Engineer: How does an antibody grip a site that mixes small polar side chains and exposed backbone with hydrophobic patches and a few charges? That is the problem posed by the helices and loops of this HMA domain-containing protein from Acidobacteriaceae.

The target sequence is: MFRRKFLQLATLASAGALAPMDALATVKTATYHVKGFSCITCATGLDTMLAKEKGIQSSKSTYPEGLVKVAYDPKQTNERSIVAFITDLGFTVDSNPA

The starting antibody Fv is: VH: QVQLVQSGAEVKKPGASVKVSCKASGYTFTRYQISWVRQAPGQGLEWMGVILIDGVLLYAQKLQGRVTMTTDTSTSTAYMELRSLRSDDTAVYYCARDLSRPADVWGQGTTVTVSS VL: DIQMTQSPSSLSASVGDRVTITCRASEDISDGLSWYQQKPGKAPKLLIYAADNLQTGVPSRFSGSGSGTDFTLTISSLQPEDFATYYCQQLYSPYTFGQGTKLEIK

Backbone model:
């Protein structure tokens, strides 16, 4: 277990890449504008939680902008389920993503 | 009802260590971060660090090297250990639940007294 | 570290007064600011998150405003139960609290 002085935990967790190109023939991406990003570690926390959910290949959230980009397998999940998960964590997802 | 229940008060000598527990109930423990905040007598709040279940996200720079934060998911419990205690570590230590809302639920506090 | 300076350090006000407390950050923190209320002998309680979002269960007389470096907590009509110390906290970069504002009811 190692410690971090700033929010670059995603770098060591291989954050940044949403999904491998060749393996993603069936993978979809969605981008959400999320309100309620109240802290820098909230973005890292959301990405960590999303990455553990069934059908999620990767997630990249940005603070303070609140942009959440999710790569998912449509055979295993869908946008309604993804939005419900984000909302259950206490974030608000805009009905009309930018 | 969402609760964080902390371990009881501690009296320590300088140079010792203290480990405070924070047991969560009423929510899915693995879906939230735990922050630790302390407050010396008559003073303001001081943030100490934040942990997610799989590792520490941040420590306060002033405490680097003396503090360890851990979790035990089987008991839904977070721990904060502060080593090499000094008299100015005397404080009430709080745990708080974080994610979309910072510190939306707080533990009752654990008084740690460091006296020679 | 980002310094958070609250003003005033203390104040006295009467029931029904409009009260404002300010918090200034040493750097631009966007809207990464929360407000907490703490009563003697108790844990703090979240009032406002992300500068201007009211936490569930907090009375609507509380409001927050600001972005960047200057932030304000407003109590529109002070009640006896609002006697407390109020803290701001920045959550933009390794977190820091303001020094607190003690509000006494006349």
């Amino acid at each position: 277990m190692f410690r971090r002085k700033f929010l670059q935990l995603a770098t060591l967790a291989s954050a940044g890449a949403l999904a491998p190109m060749d393996a993603l023939a069936t993978v979809k991406t969605a981008t959400y504008h999320v309100k309620g990003f109240s802290c820098i570690t909230c973005a890292t926390g959301l990405d960590t939680m999303l990455a553990k959910e069934k059908g999620i290949q990767s997630s990249k959230s940005t603070y303070p902008e609140g942009l959440v980009k999710v790569a998912y397998d449509p055979k295993q999940t869908n946008e309604r389920s993804i939005v419900a998960f984000i909302t259950d964590l206490g974030f608000t997802v805009d009905s009309n993503p930018a | 009802q969402v609760q964080l229940v902390q371990s009881g008060a501690e009296v320590k000598k300088p140079g010792a260590s203290v480990k405070v527990s924070c047991k969560a109930s009423g929510y899915t423990f693995t879906r939230y971060q735990i922050s630790w905040v302390r407050q010396a007598p008559g003073q303001g709040l001081e943030w100490m660090g934040v942990i997610l279940i799989d590792g520490v996200l941040l420590y306060a720079q002033k405490l680097q090297g003396r503090v360890t934060m851990t979790t035990d998911t089987s008991t839904s419990t977070a721990y904060m250990e502060l080593r090499s205690l000094r008299s100015d570590d005397t404080a009430v230590y709080y745990c708080a639940r974080d994610l979309s809302r910072p510190a939306d639920v707080w533990g009752q506090g654990t008084t740690v007294t460091v006296s020679s | 570290d980002i310094q958070m300076t609250q003003s005033p350090s203390s104040l006295s006000a009467s029931v029904g007064d409009r009260v404002t407390i300010t918090c200034r950050a040493s750097e631009d923190i966007s809207d990464g600011l929360s407000w907490y209320q703490q009563k003697p002998g108790k844990a703090p309680k979240l009032l406002i998150y992300a500068a201007d979002n009211l936490q569930t269960g907090v009375p609507s007389r509380f409001s927050g405003s600001g972005s960047g470096t200057d932030f304000t907590l407003t109590i529109s009509s002070l009640q006896p139960e609002d006697f407390a110390t109020y803290y701001c906290q920045q959550l933009y970069s390794p977190y820091t609290f303001g020094q607190g504002t003690k509000l006494e009811i006349k």

Analyst: All structures and outcomes here are computed, and none has been tested experimentally. H: and L: mark the binder's heavy and light chains, numbered sequentially along each; unprefixed residues belong to the target. Each trial is compared with the parent sequence, the best design so far.

Engineer: What does H:p.Val56Leu do in CDR-H2?

Analyst: It is predicted to be harmless. Valine has no steady target contact, while the longer leucine reaches Thr44. That touch brings no clear gain, so the parent sequence stays.

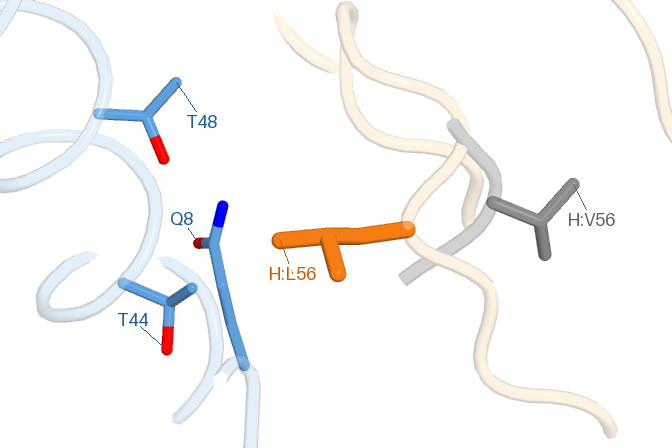
H:p.Val56Leu near target Thr44 and Thr48, with the old side chain gray, the new one orange and target residues blue. Throughout, dashed lines are the polar contacts of just the one model drawn; the text counts only contacts that most of the models share.

Engineer: And H:p.Arg31Leu, in CDR-H1?

Analyst: That is predicted to be harmful. The arginine forms a salt bridge with Glu53 and lies against Phe85 and Leu89. The variant has no reliable docked structure, but leucine plausibly offers the hydrophobic surface without the reach or charge.

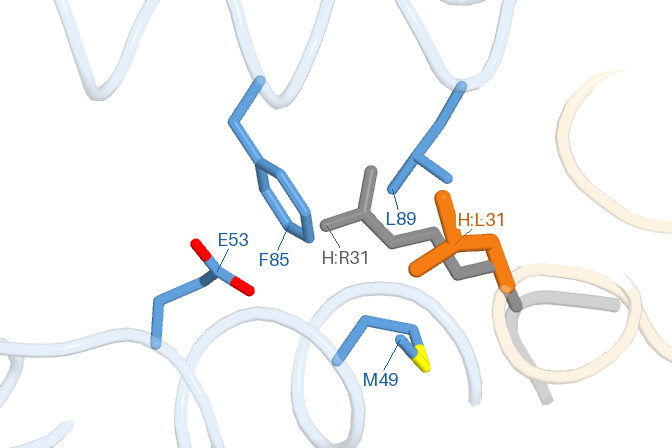
H:p.Arg31Leu with target Met49, Glu53, Phe85 and Leu89.

Engineer: What about H:p.Asp54Ser, in CDR-H2?

Analyst: The prediction is harmful, and the binder's placement becomes uncertain. Aspartate pairs with Lys52, and neutral serine cannot form that salt bridge, which probably explains the loss.

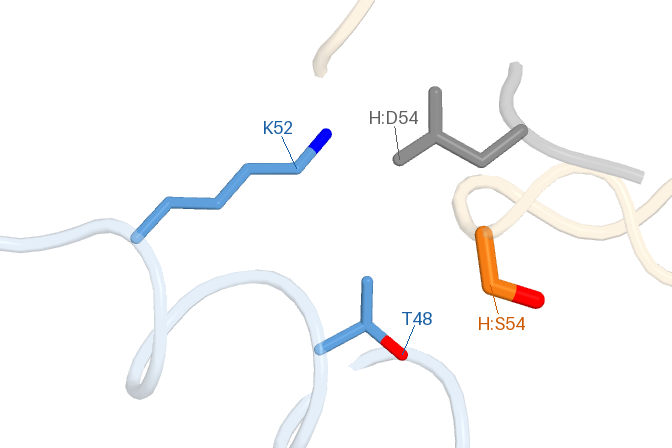
H:p.Asp54Ser with target Thr48 and Lys52.

Engineer: How does H:p.Val56Trp + H:p.Tyr59Gln + L:p.Leu91Trp fare?

Analyst: It is predicted to be harmful, with no dependable model of the complex. Neither heavy-chain residue has a steady contact beforehand, whereas L:Leu91 in CDR-L3 touches Cys39 and hydrogen-bonds to Ile40, backbone to backbone. Tryptophan might crowd that close approach, but the changes cannot be separated.

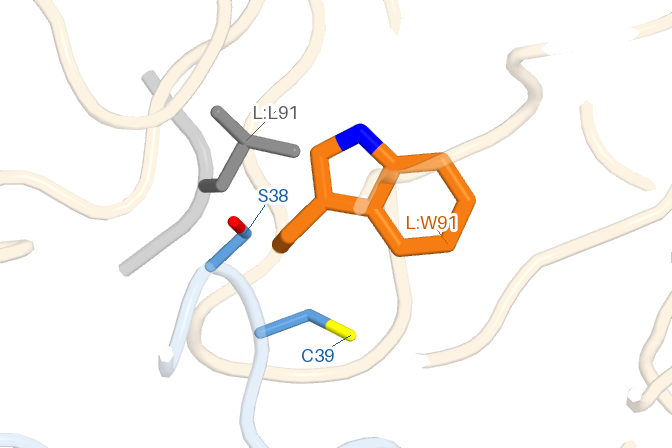
L:p.Leu91Trp with target Ser38 and Cys39.

Engineer: Take H:p.Tyr32Lys + H:p.Leu52Ile, in CDR-H1 and CDR-H2.

Analyst: This pair is predicted to be helpful and joins the parent sequence. Tyrosine only grazes Met49 and Leu89, while lysine hydrogen-bonds to the Leu89 backbone. Isoleucine keeps leucine's contacts with Thr48 and Met49 and adds Gly45, where the missing side chain lets it approach the helix. L:Tyr49 loses its packing against Ser38. This trial alone cannot apportion the credit.

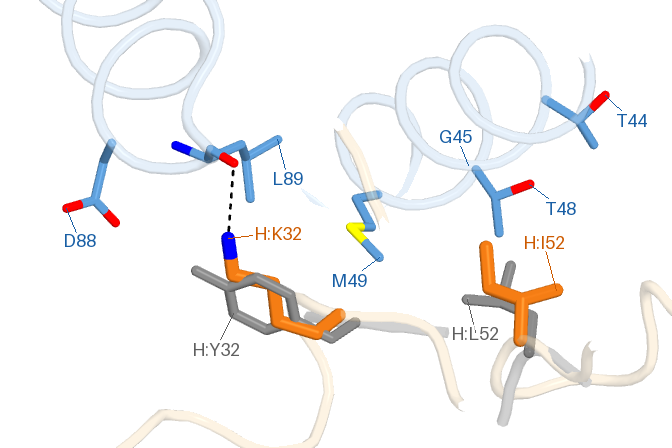
H:p.Tyr32Lys + H:p.Leu52Ile with target Gly45, Thr48, Met49 and Leu89.

Engineer: What happens with L:p.Leu91Val?

Analyst: It comes out harmless in the prediction, and is not adopted. Valine keeps the Cys39 contact and the backbone bond to Ile40, so a smaller aliphatic side chain seems sufficient. Nearby, H:Gln33 gains a hydrogen bond to the Thr41 backbone as L:Tyr95 loses one.

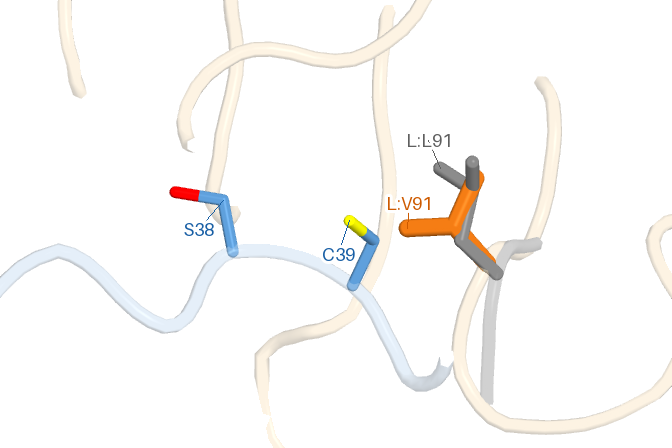
L:p.Leu91Val with target Ser38 and Cys39.

Engineer: And H:p.Arg31Pro + H:p.Gln33Phe + H:p.Ser100Gly?

Analyst: Very harmful, by prediction, with no trustworthy docking left. Proline removes the arginine's salt bridges, now to both Glu53 and Asp88. Phenylalanine cannot make glutamine's hydrogen bond to Thr41. Glycine strips the side chain from a CDR-H3 residue that bonds to Ser38 and Gly90 and rests against Phe91. Any of these could contribute.

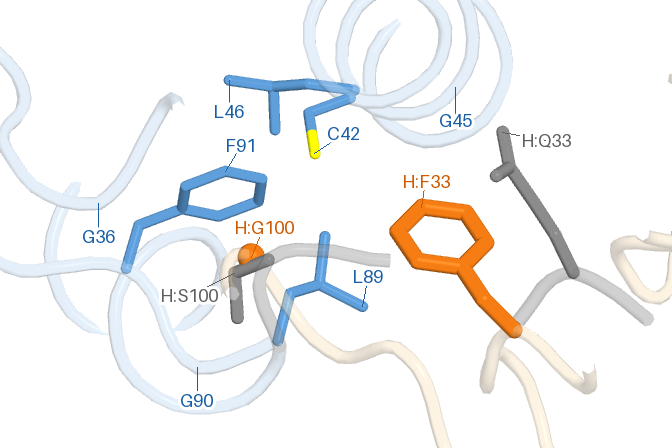
H:p.Gln33Phe and H:p.Ser100Gly with target Cys42, Gly45, Gly90 and Phe91.

Engineer: How about H:p.Pro102Asp + L:p.Tyr49Phe, in CDR-H3 and the light framework?

Analyst: Together they are predicted to be harmful. Proline sits against Ser38, whereas aspartate only brushes Leu89 and Gly90, and phenylalanine loses tyrosine's faint Ser38 contact. H:Ser100 also loses its backbone bond to Ser38, perhaps because the rigid proline helps shape the loop.

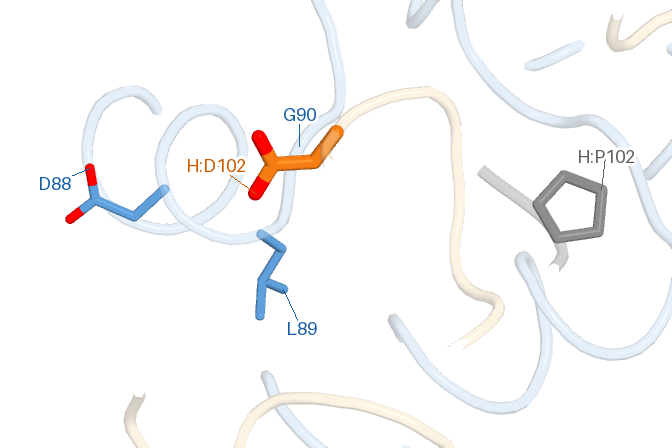
H:p.Pro102Asp with target Asp88, Leu89 and Gly90.

Engineer: What comes of H:p.Ile52Val + H:p.Asp54Arg + H:p.Leu99Asp?

Analyst: The set is predicted to be severely harmful, and no arrangement of the complex is convincing. H:Leu99, in CDR-H3, nestles among Gly45, Met49, Leu89 and Phe91, a nonpolar setting ill suited to aspartate. Arginine would face Lys52 with a like charge, and valine shortens the side chain against the helix. Their shares of the damage are unknown.

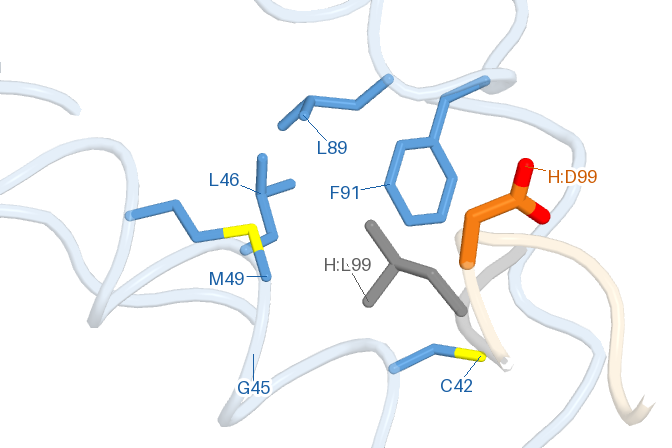
H:p.Leu99Asp with target Gly45, Met49, Leu89 and Phe91.

Engineer: What if H:p.Lys32Tyr restores the original residue?

Analyst: The reversion is predicted to be harmless, and the parent sequence keeps lysine. The bond to the Leu89 backbone disappears and tyrosine merely skims Met49. That bond therefore seems dispensable, pointing to H:Ile52 as the main source of the earlier gain.

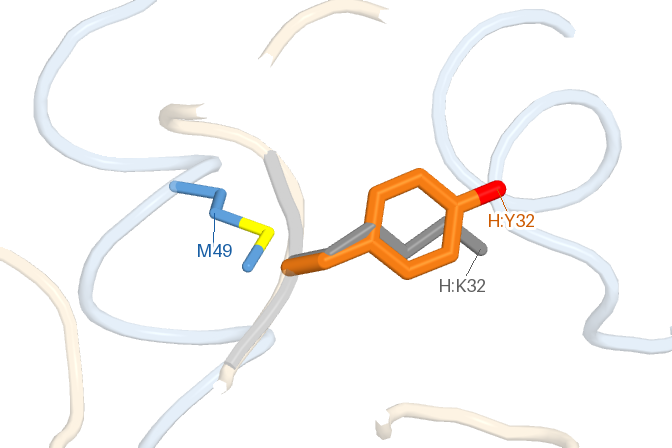
H:p.Lys32Tyr with target Met49.

Engineer: And H:p.Gln33His + H:p.Ile52Leu?

Analyst: This is predicted to be very harmful. Histidine touches Thr41 and bonds to its backbone, replacing glutamine's bond to the side chain. Leucine meets Thr41 instead of Gly45, Thr48 and Met49. H:Ile53 moves onto Thr48 and Met49, and H:Arg31 trades Phe85 for Met49. The heavy chain appears to shift along the helix. Leucine reaches Thr48 and Met49 in the starting design, so it is unlikely to be the whole cause.

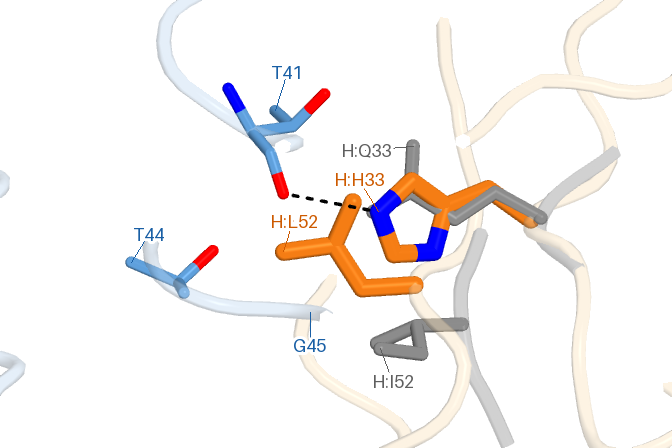
H:p.Gln33His + H:p.Ile52Leu with target Thr41, Thr44 and Gly45.

Engineer: On the light chain, what does L:p.Ala50Val + L:p.Tyr92Leu + L:p.Tyr95Phe do?

Analyst: Its predicted effect is harmful. Valine keeps alanine's Ser38 contact. In CDR-L3, leucine holds Tyr63 but loses Pro64, and phenylalanine touches Cys39, Ile40 and Thr41 but lacks the hydroxyl for tyrosine's hydrogen bonds to Thr41. H:Leu99 and L:Leu91 gain contacts with Ser38, which apparently do not compensate.

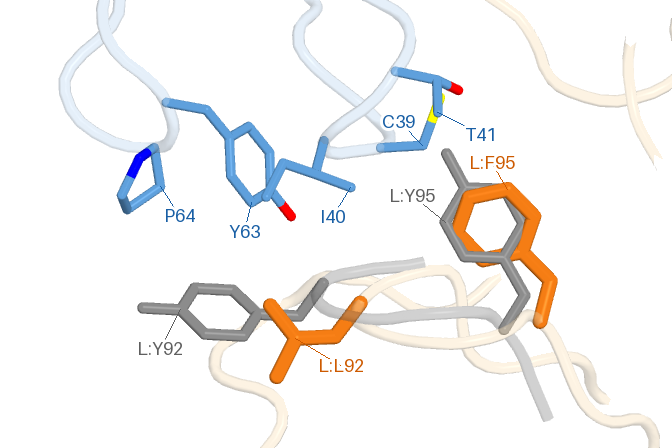
L:p.Tyr92Leu and L:p.Tyr95Phe with target Ile40, Thr41, Tyr63 and Pro64.

Engineer: Consider H:p.Leu58Phe + H:p.Ser100Asn + L:p.Ile29Met.

Analyst: The combination is predicted to be helpful and is carried forward. Phenylalanine, in CDR-H2, covers Thr41 as leucine does. Asparagine preserves serine's bonds to Ser38 and the Gly90 backbone, and its contact with Phe91. Methionine, in CDR-L1, only grazes Tyr63, like isoleucine. H:Gln33 gains a bond to the Thr41 backbone and L:Tyr95 settles against Thr41. A snugger fit there may explain the gain, but no single change earns the credit.

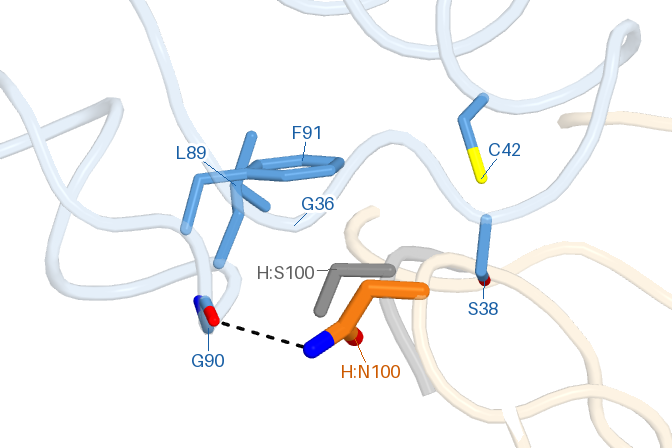
H:p.Ser100Asn with target Ser38, Gly90 and Phe91.

Engineer: What about H:p.Leu57His, in CDR-H2?

Analyst: It is predicted to be helpful, and enters the parent sequence. Neither side chain holds a steady target contact here, so the contacts give no direct explanation. The loop may settle differently: H:Val50 gains Thr41 and H:Ile53 gains Thr48, while H:Gln33 loses its packing against Thr41 and its bond to that backbone.

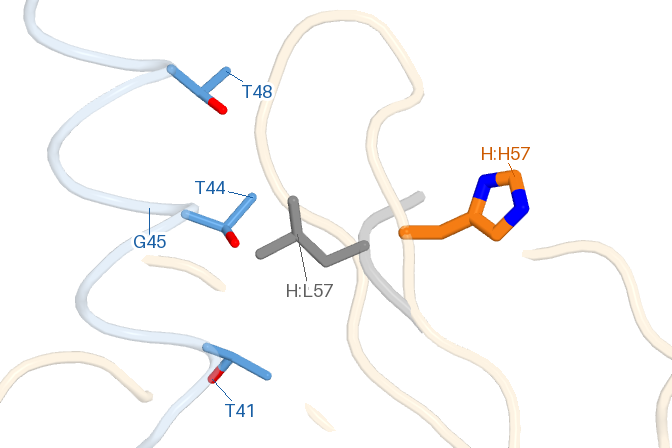
H:p.Leu57His with target Thr41, Thr44 and Thr48.

Engineer: How does H:p.Leu99Ser + H:p.Arg101Tyr go, in CDR-H3?

Analyst: The prediction is strongly harmful. Serine gives up leucine's contacts with Gly45, Met49, Leu89 and Phe91, and only brushes Cys39 and Cys42. Tyrosine stays peripheral, like arginine, skimming Ser38 and now Gly90. Lost hydrophobic packing is the likelier cause, though it is not isolated.

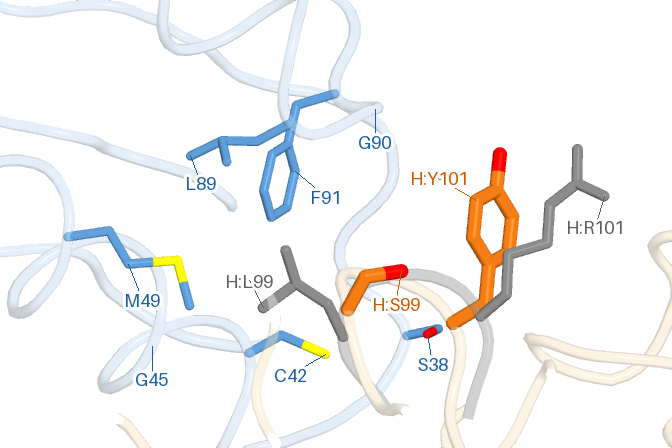
H:p.Leu99Ser + H:p.Arg101Tyr with target Ser38, Met49, Leu89 and Phe91.

Engineer: And H:p.Gln33Phe + H:p.Ile52Leu + H:p.Phe58Lys?

Analyst: These are predicted to be very harmful. H:Phe33 meets Gly45 and Met49 but forfeits the Thr41 hydrogen bond. Of isoleucine's current partners, Thr44, Gly45 and Thr48, leucine retains only Thr44. Lysine abandons the ring's contacts with Thr41 and Thr44, and H:Val50 also leaves Thr41. Uncovering that threonine probably contributes.

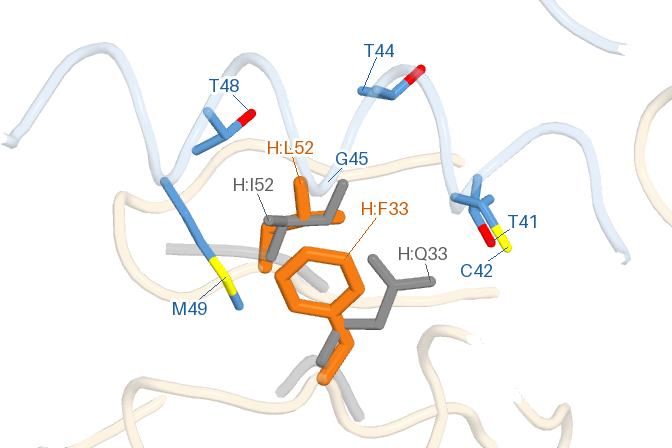
H:p.Gln33Phe and H:p.Ile52Leu with target Thr41, Thr44, Gly45 and Met49.

Engineer: What of H:p.Ile52Leu + H:p.Pro102Ala + L:p.Leu91Lys?

Analyst: Severely harmful is the prediction, and the binding orientation is unresolved. Leucine alters the branching against the helix, alanine may loosen CDR-H3 near Ser38, and lysine brings a charge to the close contact with Cys39 and Ile40. Which matters most is unclear.

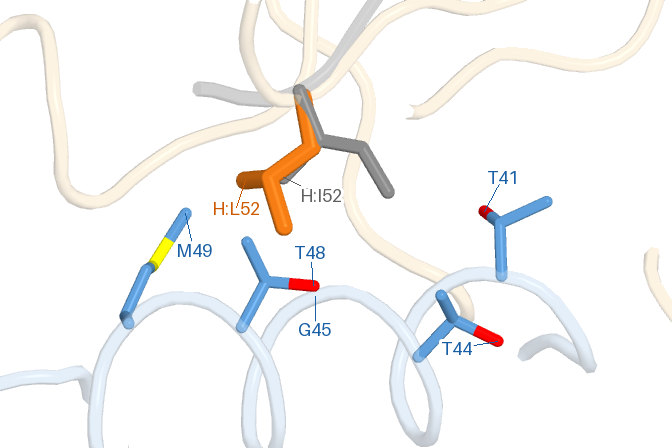
H:p.Ile52Leu with target Thr44, Gly45 and Thr48.

Engineer: What happens with H:p.Leu99Gln + H:p.Asn100Tyr + L:p.Gly32Trp?

Analyst: They are predicted to be highly harmful. Polar glutamine makes only glancing contacts where leucine fits closely. Tyrosine keeps the Ser38 backbone bond and adds Leu89, but loses the bond to Gly90. In CDR-L1, where glycine hardly meets the target, tryptophan bonds to the Phe37 backbone and spreads from there to Ile40, and over Tyr63 and Pro64. It seems to displace L:Tyr92 from those last two, while H:Ile53 loses Met49. The new contacts apparently cannot offset the losses.

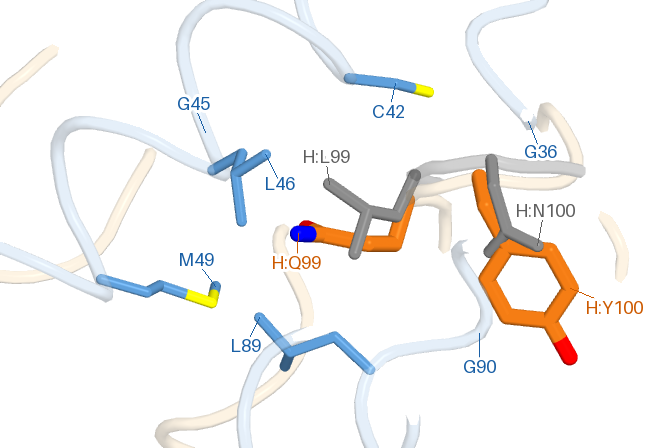
H:p.Leu99Gln and H:p.Asn100Tyr with target Gly45, Met49, Leu89 and Gly90.

Engineer: Which design comes out best overall?

Analyst: The one carrying H:p.Tyr32Lys + H:p.Leu52Ile + H:p.Leu57His + H:p.Leu58Phe + H:p.Ser100Asn + L:p.Ile29Met. It is predicted to be far better than the start, with moderate confidence in its interface.

Its sequence is: VH: QVQLVQSGAEVKKPGASVKVSCKASGYTFTRKQISWVRQAPGQGLEWMGVIIIDGVHFYAQKLQGRVTMTTDTSTSTAYMELRSLRSDDTAVYYCARDLNRPADVWGQGTTVTVSS VL: DIQMTQSPSSLSASVGDRVTITCRASEDMSDGLSWYQQKPGKAPKLLIYAADNLQTGVPSRFSGSGSGTDFTLTISSLQPEDFATYYCQQLYSPYTFGQGTKLEIK

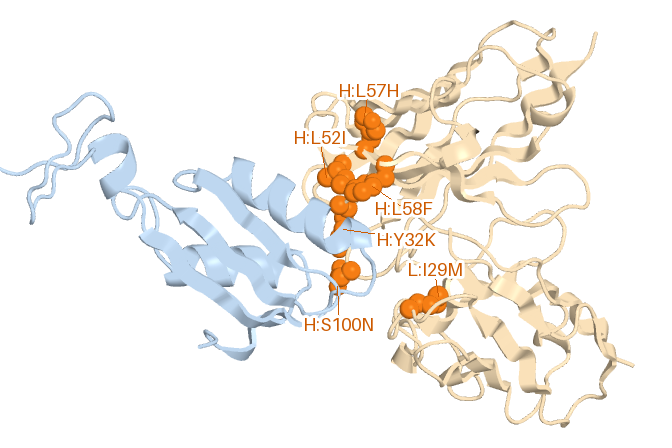
The whole final complex, with the target pale blue, the binder pale orange and side chains that differ from the start as orange spheres.

Engineer: So what does this target want from a binder?

Analyst: The predictions favor an aliphatic core: H:Leu99 among Gly45, Met49, Leu89 and Phe91, with H:Ile52 and H:Ile53 along the helix. Thr41 is best served by hydrogen bonds from H:Gln33 and L:Tyr95, with cover from H:Val50 and H:Phe58. The loops suit a small polar residue such as H:Asn100 bridging Ser38 and Gly90, leucine or valine at L:91 against Cys39, and the L:Tyr92 ring against Tyr63 and Pro64. At the edges, H:Arg31 pairs with Asp88 or Glu53, and H:Asp54 with Lys52.

They disfavor removing either of those charges. With less certainty, because the changes come in groups, they also disfavor polar residues at H:99, rings at H:33, bulk or charge at L:91, replacing H:Pro102, and new contacts bought by displacing established ones.